Side-chain changes in a minibinder against a Caldilineaceae nucleotidyltransferase domain

The surface this binder covered was a mix of helix, strand and loop, with both nonpolar and charged side chains. It belonged to a nucleotidyltransferase domain-containing protein from unclassified Caldilineaceae, of which the sequence here may be a single domain. Every structure and every effect on binding described below was computed, not measured.

Target sequence: MPFDTSVLDEAIERRSKRLEEERKRLFAQTISLLDKHSCHFGIRSAYIFGSLAQPRRFREHSDVDIAIETSRPELLTEAIGRFSSLLERDVDLVDLSVVPFADRIRREGVPWTPKSS

Starting binder, 67 residues: MISFEEFVRLGRRYRRLPERDYRRLQRYANRLMELSGEAPPEAYVRYVFYLVETRGLRFVFRKLRRQ

Computed backbone of the complex, before any changes:
């Protein structure tokens, strides 16, 4: 029989499971921040994309990737700082009107829209 | 793929930079084109310089390393 690598395999699986649980938690936090702050920042819609949006793709220092449609693009830098501070993680917040790969984001990202008030 | 000469020609419209920085920005633009390929090369150049203007050179260079 081949040598049993079960100790290493278990450690890899525990790390993978921990990272996936963190991905889910961070995703929910990101939705909550969009819910709370979108009106102030003029965010009309968003897509969460990249590793945060992809099961089991999240890594320990992955960015939070968010694409937005915004009525207040002048506030983008402030929003990045605010979300980065609140999430304690680098946030890559991009304006859908200027990204050359917006169609891919719309296809593969997880959409978010604000609730009607 | 965007050649270095074409990248510099397009990029000078946005900002004047040392050749070394243009090389790094060109590599990032080409990586984005390889990953998506949905738009003309000019759009990727415009986007890369948009990031330089809004986030700074160090931000863009960090994104290149993290890939």
């Amino acid at each position: 029989m081949p040598f049993d690598t079960s100790v290493l395999d278990e450690a890899i699986e525990r790390r993978s499971k921990r990272l996936e649980e963190e991905r889910k938690r961070l995703f929910a936090q990101t939705i909550s921040l969009l819910d709370k702050h979108s009106c102030h920042f003029g965010i009309r819609s968003a897509y969460i994309f990249g590793s945060l949006a992809q099961p089991r793709r999240f890594r320990e220092h992955s960015d939070v990737d968010i694409a937005i449609e915004t009525s207040r693009p002048e506030l983008l830098t402030e929003a990045i700082g605010r979300f980065s501070s609140l999430l304690e993680r680098d946030v890559d917040l991009v304006d859908l009107s200027v990204v050359p790969f917006a169609d891919r984001i719309r296809r593969e990202g997880v959409p978010w829209t604000p609730k009607s008030s | 793929m965007i050649s270095f000469e074409e990248f510099v020609r397009l990029g000078r419209r946005y900002r004047r930079l040392p050749e070394r920085d243009y090389r790094r920005l060109q590599r990032y633009a080409n990586r984005l084109m390889e990953l998506s390929g949905e738009a003309p090369p000019e759009a990727y150049v415009r986007y890369v310089f948009y990031l330089v203007e809004t986030r700074g050179l160090r931000f863009v260079f960090r994104k290149l390393r993290r890939q």

Each round made one change to the incumbent, the best design so far. The starting binder had no reliable placement on the target.

Round 1 changed tyrosine 47 to isoleucine in the binder's third helix and was predicted to be damaging. An aromatic ring gave way to a smaller branched side chain, but neither version docked convincingly, so no contact could explain the loss.

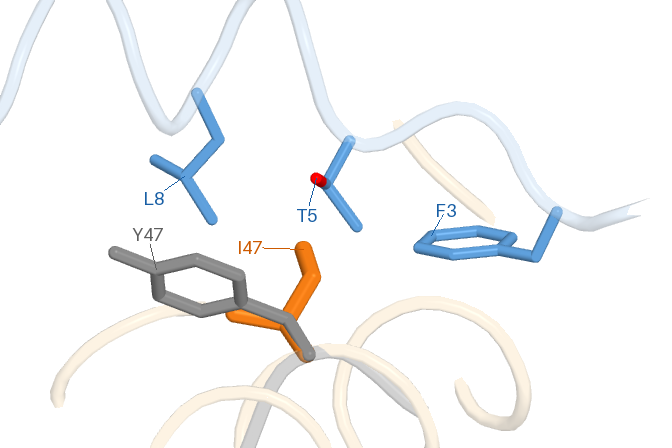
Tyrosine 47 to isoleucine, with the old binder laid onto the new pose, showing the old side chain in gray, the new in orange, and target Phe3, Thr5 and Leu8 in blue. These views use one predicted model apiece and draw its polar contacts as dashes; the text follows the consensus of the predictions, so the two can differ.

In round 2, leucine 35 to isoleucine in the second helix was predicted to be tolerated. The side chain kept its size and nonpolar character, the binder stayed unplaced, and the change was not kept.

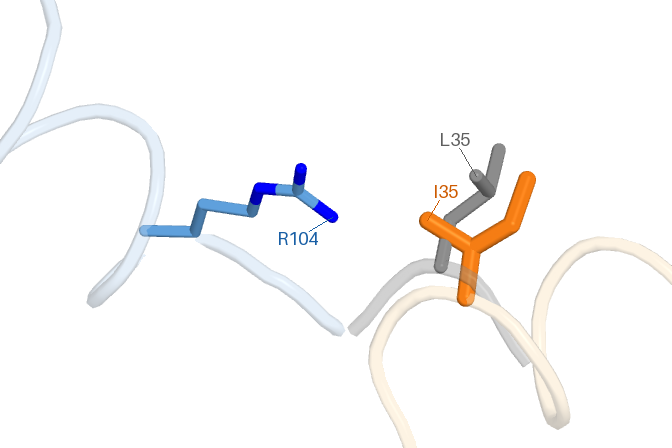
Leucine 35 to isoleucine, with target Arg104.

Round 3 tried arginine 66 to leucine in the fourth helix, and predicted binding stayed about level. Removing this positive charge did not settle the binder, so the arginine remained.

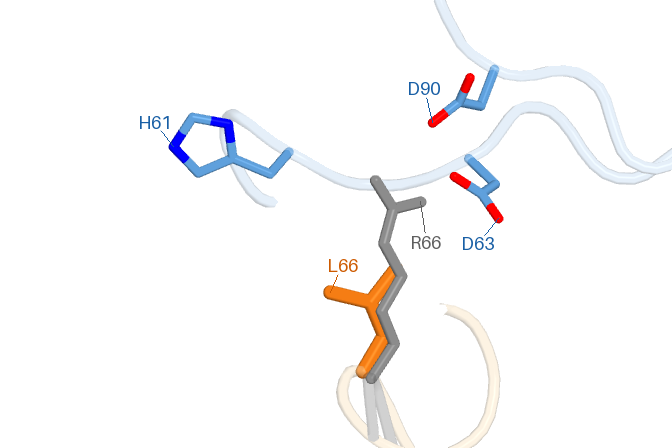
Arginine 66 to leucine, with target His61, Asp63 and Asp90.

Phenylalanine 59 to leucine, also in the fourth helix, was predicted to be neutral in round 4. Trading one hydrophobe for a smaller one left the docking uncertain and the incumbent unchanged.

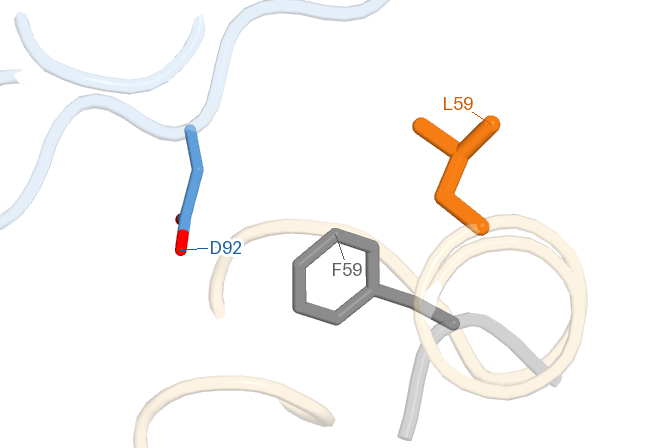
Phenylalanine 59 to leucine, with target Asp92.

Round 5 changed glutamate 38 to glutamine in a binder loop, with no real difference in predicted binding. Replacing the acid with an amide produced no dependable pose, and the glutamate stayed.

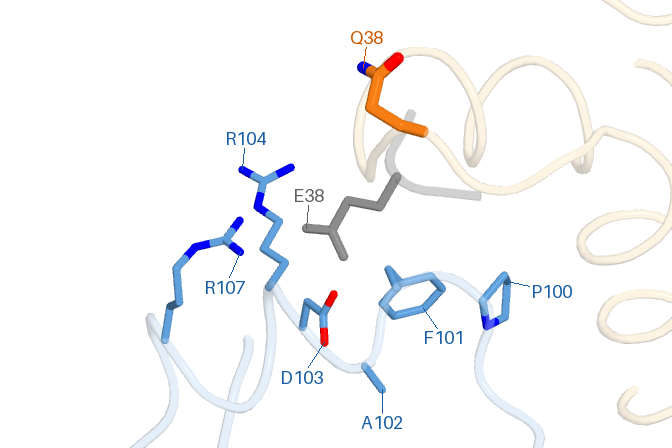
Glutamate 38 to glutamine, with target Pro100 through Arg104, and Arg107.

In the same loop, round 6 changed serine 36 to leucine, and the variant was predicted to bind worse. The loop may have preferred a small polar residue, though there was no trustworthy interface to check that against.

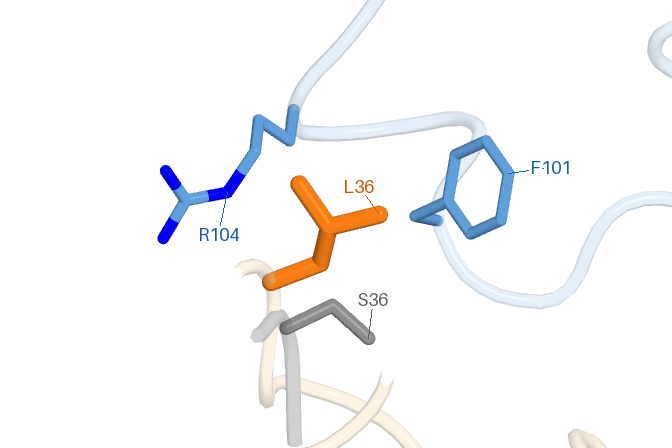
Serine 36 to leucine, with target Phe101 and Arg104.

Round 7 changed threonine 54 to phenylalanine in the third helix and was predicted to be strongly advantageous. The binder now took a definite position, with Phe54 lying against Leu76, Thr77 and Ile80 on a target helix. The ring probably covered this largely nonpolar patch in a way the short threonine could not. This variant became the incumbent.

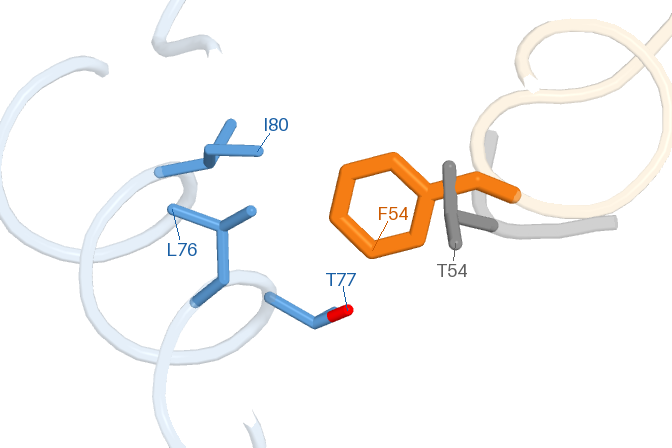
Threonine 54 to phenylalanine, with target Leu76, Thr77 and Ile80.

With lysine 63 to proline in the fourth helix, the round 8 variant was predicted to bind far worse. Lys63 had formed salt bridges with target Asp63, Asp65 and Asp92, and the variant lost its defined pose. Proline both removes the charge and tends to break helices, so either effect could have been responsible.

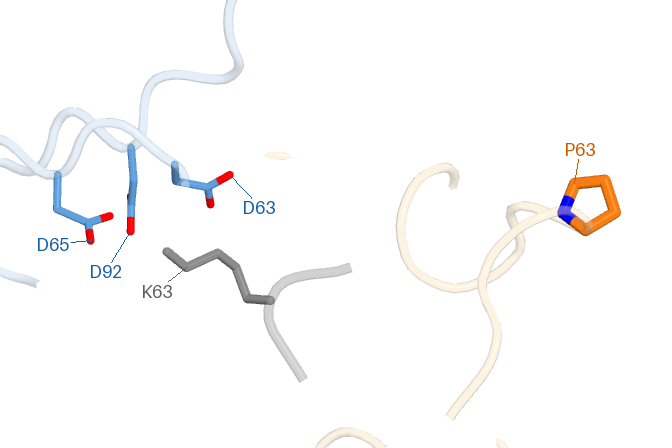
Lysine 63 to proline, with the variant laid onto the earlier design's pose beside target Asp63, Asp65 and Asp92.

Round 9 shortened glutamate 38 to aspartate, which was predicted to be damaging. Glu38 had paired with target Arg107 while sitting close to the like charge of target Asp103. Asp38 kept the salt bridge, avoided that close approach and hydrogen bonded to the backbone of target Arg104. These contacts looked no poorer and did not explain the result.

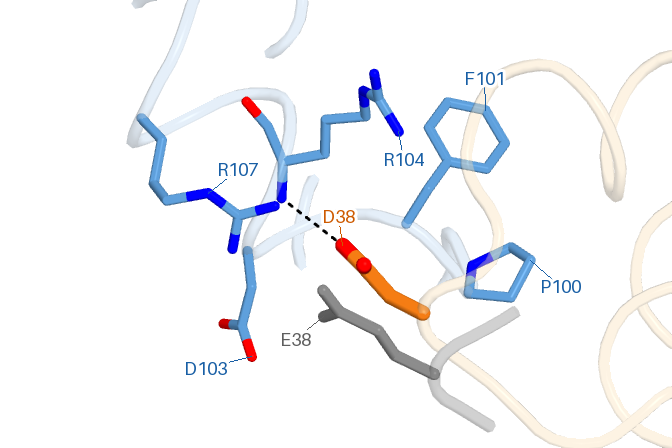
Glutamate 38 to aspartate, with target Asp103, Arg104 and Arg107.

Tyrosine 44 to phenylalanine, in the third helix, lowered predicted binding in round 10. Both rings rested on target Pro100. The hydroxyl apparently contributed something, but the contacts did not reveal what.

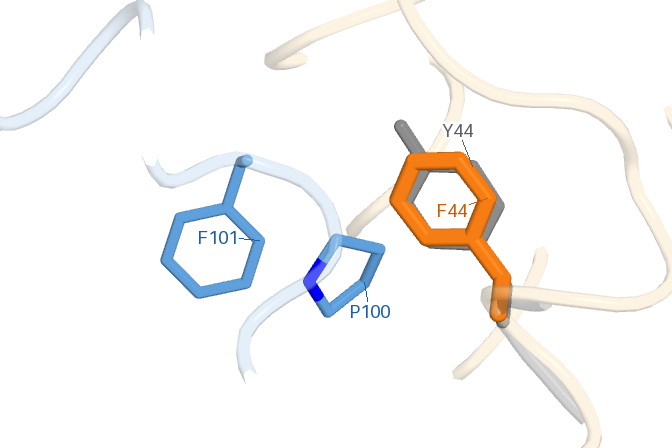
Tyrosine 44 to phenylalanine, with target Pro100 and Phe101.

Round 11 changed arginine 66 to lysine and was predicted to be tolerated. Arg66 had leaned on target His61, hydrogen bonded to its backbone, and formed salt bridges with target Asp63 and Asp90. Lysine kept only the Asp63 bridge, while binder Arg62 lost its own bridge to that residue and its packing against target Asp90. Shedding so much at no clear cost suggested that these contacts added little net benefit. The incumbent stood.

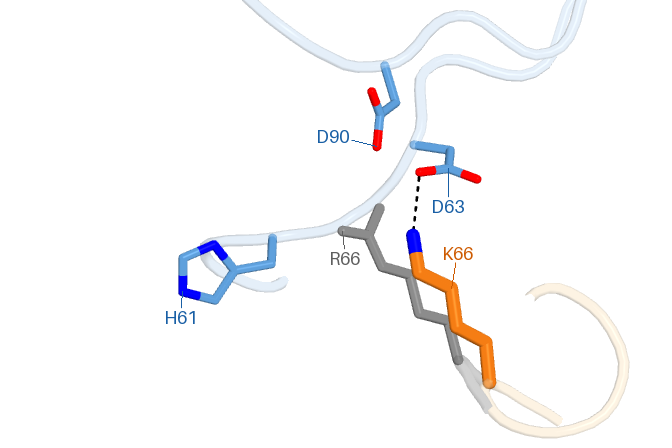
Arginine 66 to lysine, with target His61, Asp63 and Asp90.

In round 12, tyrosine 50 to glycine in the third helix was predicted to be severely damaging. Tyr50 had covered target Val98, and the glycine variant could no longer be placed reliably. The likely causes were the missing ring and a helix loosened by glycine.

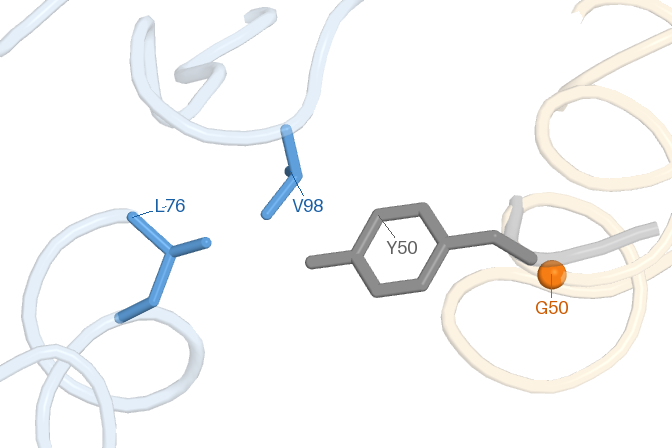
Tyrosine 50 to glycine, with target Leu76 and Val98.

Round 13 changed leucine 32 to alanine in the second helix, giving a design predicted to bind much worse. Leu32 had sat against target Phe101, and with alanine the pose became uncertain. Alanine suits helices well, which pointed to lost nonpolar bulk, whether against the target or within the binder.

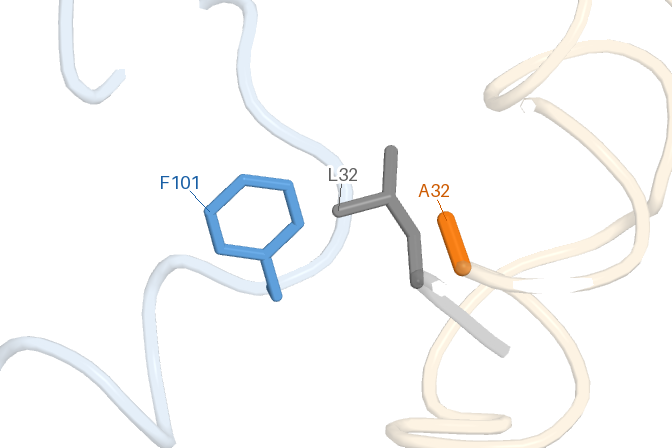
Leucine 32 to alanine, with target Phe101.

Arginine 62 to isoleucine, in the fourth helix, was predicted to be damaging in round 14. Arg62 had formed salt bridges with target Asp63 and Asp90 and lain along the latter, whereas the variant had no settled pose. A short, branched hydrophobe was presumably a poor partner for these acids.

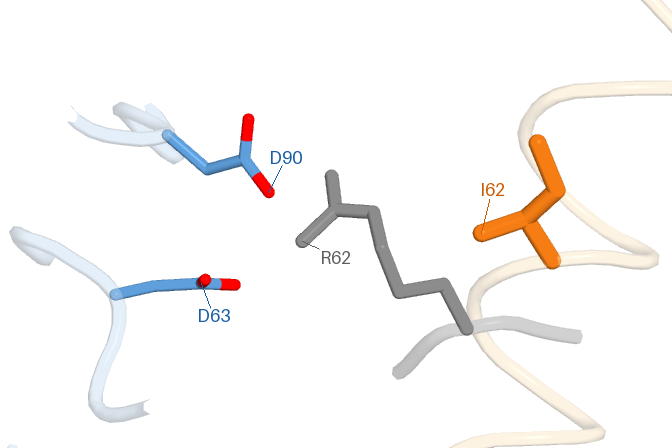
Arginine 62 to isoleucine, with target Asp63 and Asp90.

Round 15 returned to arginine 66 to leucine, and this time the design was predicted to bind better. Leu66 only grazed target His61 and Asp63, giving up the arginine's salt bridges. Binder Arg62 picked up a hydrogen bond to the backbone of target His61, while binder Glu38 lost its bridge to target Arg107. Leucine may have eased charge crowding near binder Arg62 and Lys63, although the contacts did not clearly account for the gain. The same change had been neutral in round 3, before Phe54 and a defined pose were present. Leu66 now joined Phe54 in the incumbent.

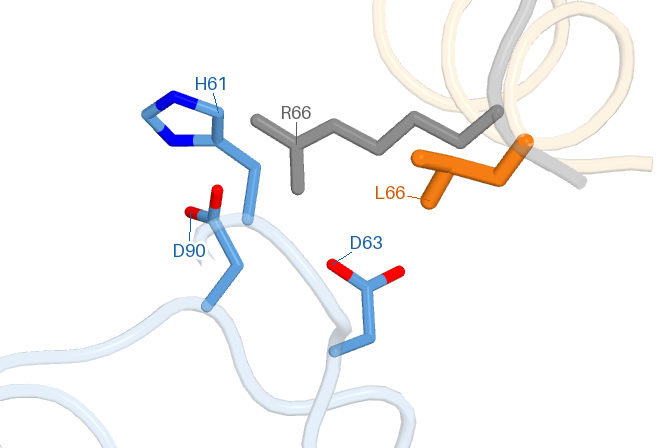
Arginine 66 to leucine, with target His61, Asp63 and Asp90.

Round 16 took tyrosine 47 to phenylalanine and was predicted to be damaging. Either ring lay across target Val98, Val99, Pro100 and Phe101, and binder Glu38 even gained packing against target Arg104, so the contacts left the loss unexplained. Together with round 1, it suggested a preference for tyrosine itself.

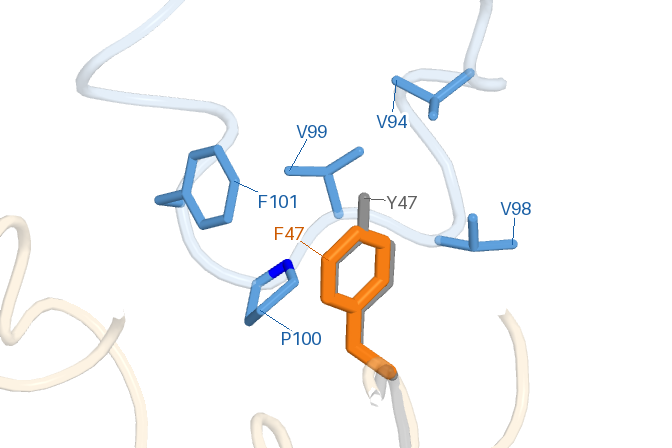
Tyrosine 47 to phenylalanine, with target Val94 and Val98 through Phe101.

In round 17, leucine 51 to arginine in the third helix was predicted to be advantageous. Leu51 had made no lasting contact with the target, but Arg51 formed a salt bridge with target Asp92. Binder Arg55 gained a bridge to the same acid, and binder Glu38 gained a hydrogen bond to the backbone of target Ala102. A long, positive side chain probably made use of a charge that leucine could not. The change was kept.

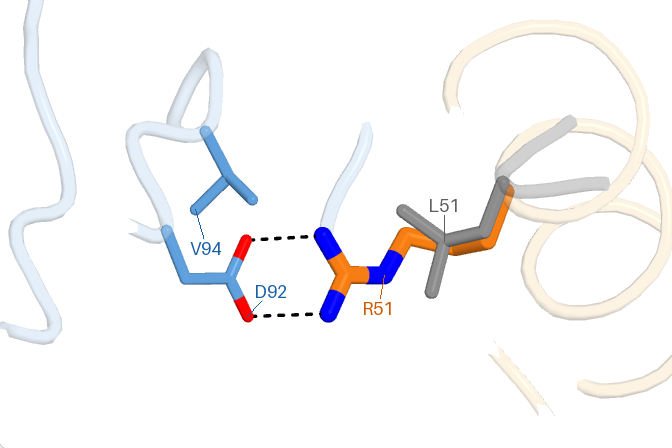
Leucine 51 to arginine, with target Asp92 and Val94.

The best design overall therefore carried Arg51, Phe54 and Leu66. It had a confidently modelled interface and was predicted to bind far better than the start.

Final binder: MISFEEFVRLGRRYRRLPERDYRRLQRYANRLMELSGEAPPEAYVRYVFYRVEFRGLRFVFRKLRLQ

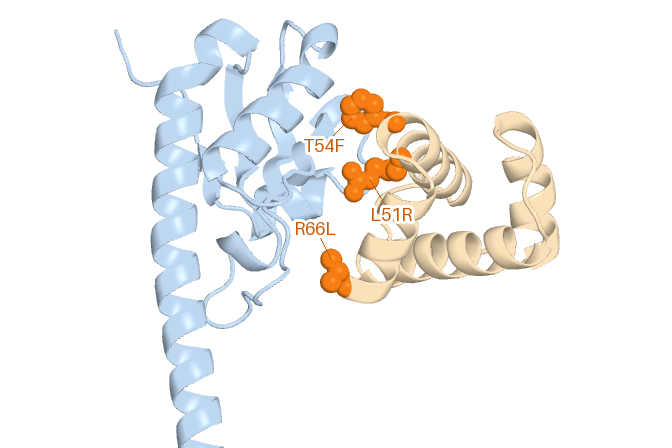
The whole final complex, with the target in pale blue, the binder in pale orange and the side chains that differ from the start as orange spheres.

Against this target, the predictions favored large hydrophobic side chains over the nonpolar patches. Binder Phe54 on target Leu76 and Ile80 gave the largest gain, while binder Tyr50 on target Val98 and binder Leu32 on target Phe101 were very costly to trim. Along the target loop around Pro100, tyrosine was preferred to phenylalanine at binder positions 44 and 47.

Opposite target Asp63, Asp65 and Asp92, the predictions favored long positive side chains, namely binder Arg51, Arg62 and Lys63, with the untested Arg55 alongside. That preference did not extend to binder position 66, where leucine did better than arginine once the binder was docked. They also favored keeping the binder loop's Glu38 over aspartate and, on weaker evidence, its Ser36 over leucine. The changes they most disfavored were those that replaced a contacting helical residue with proline, glycine or alanine.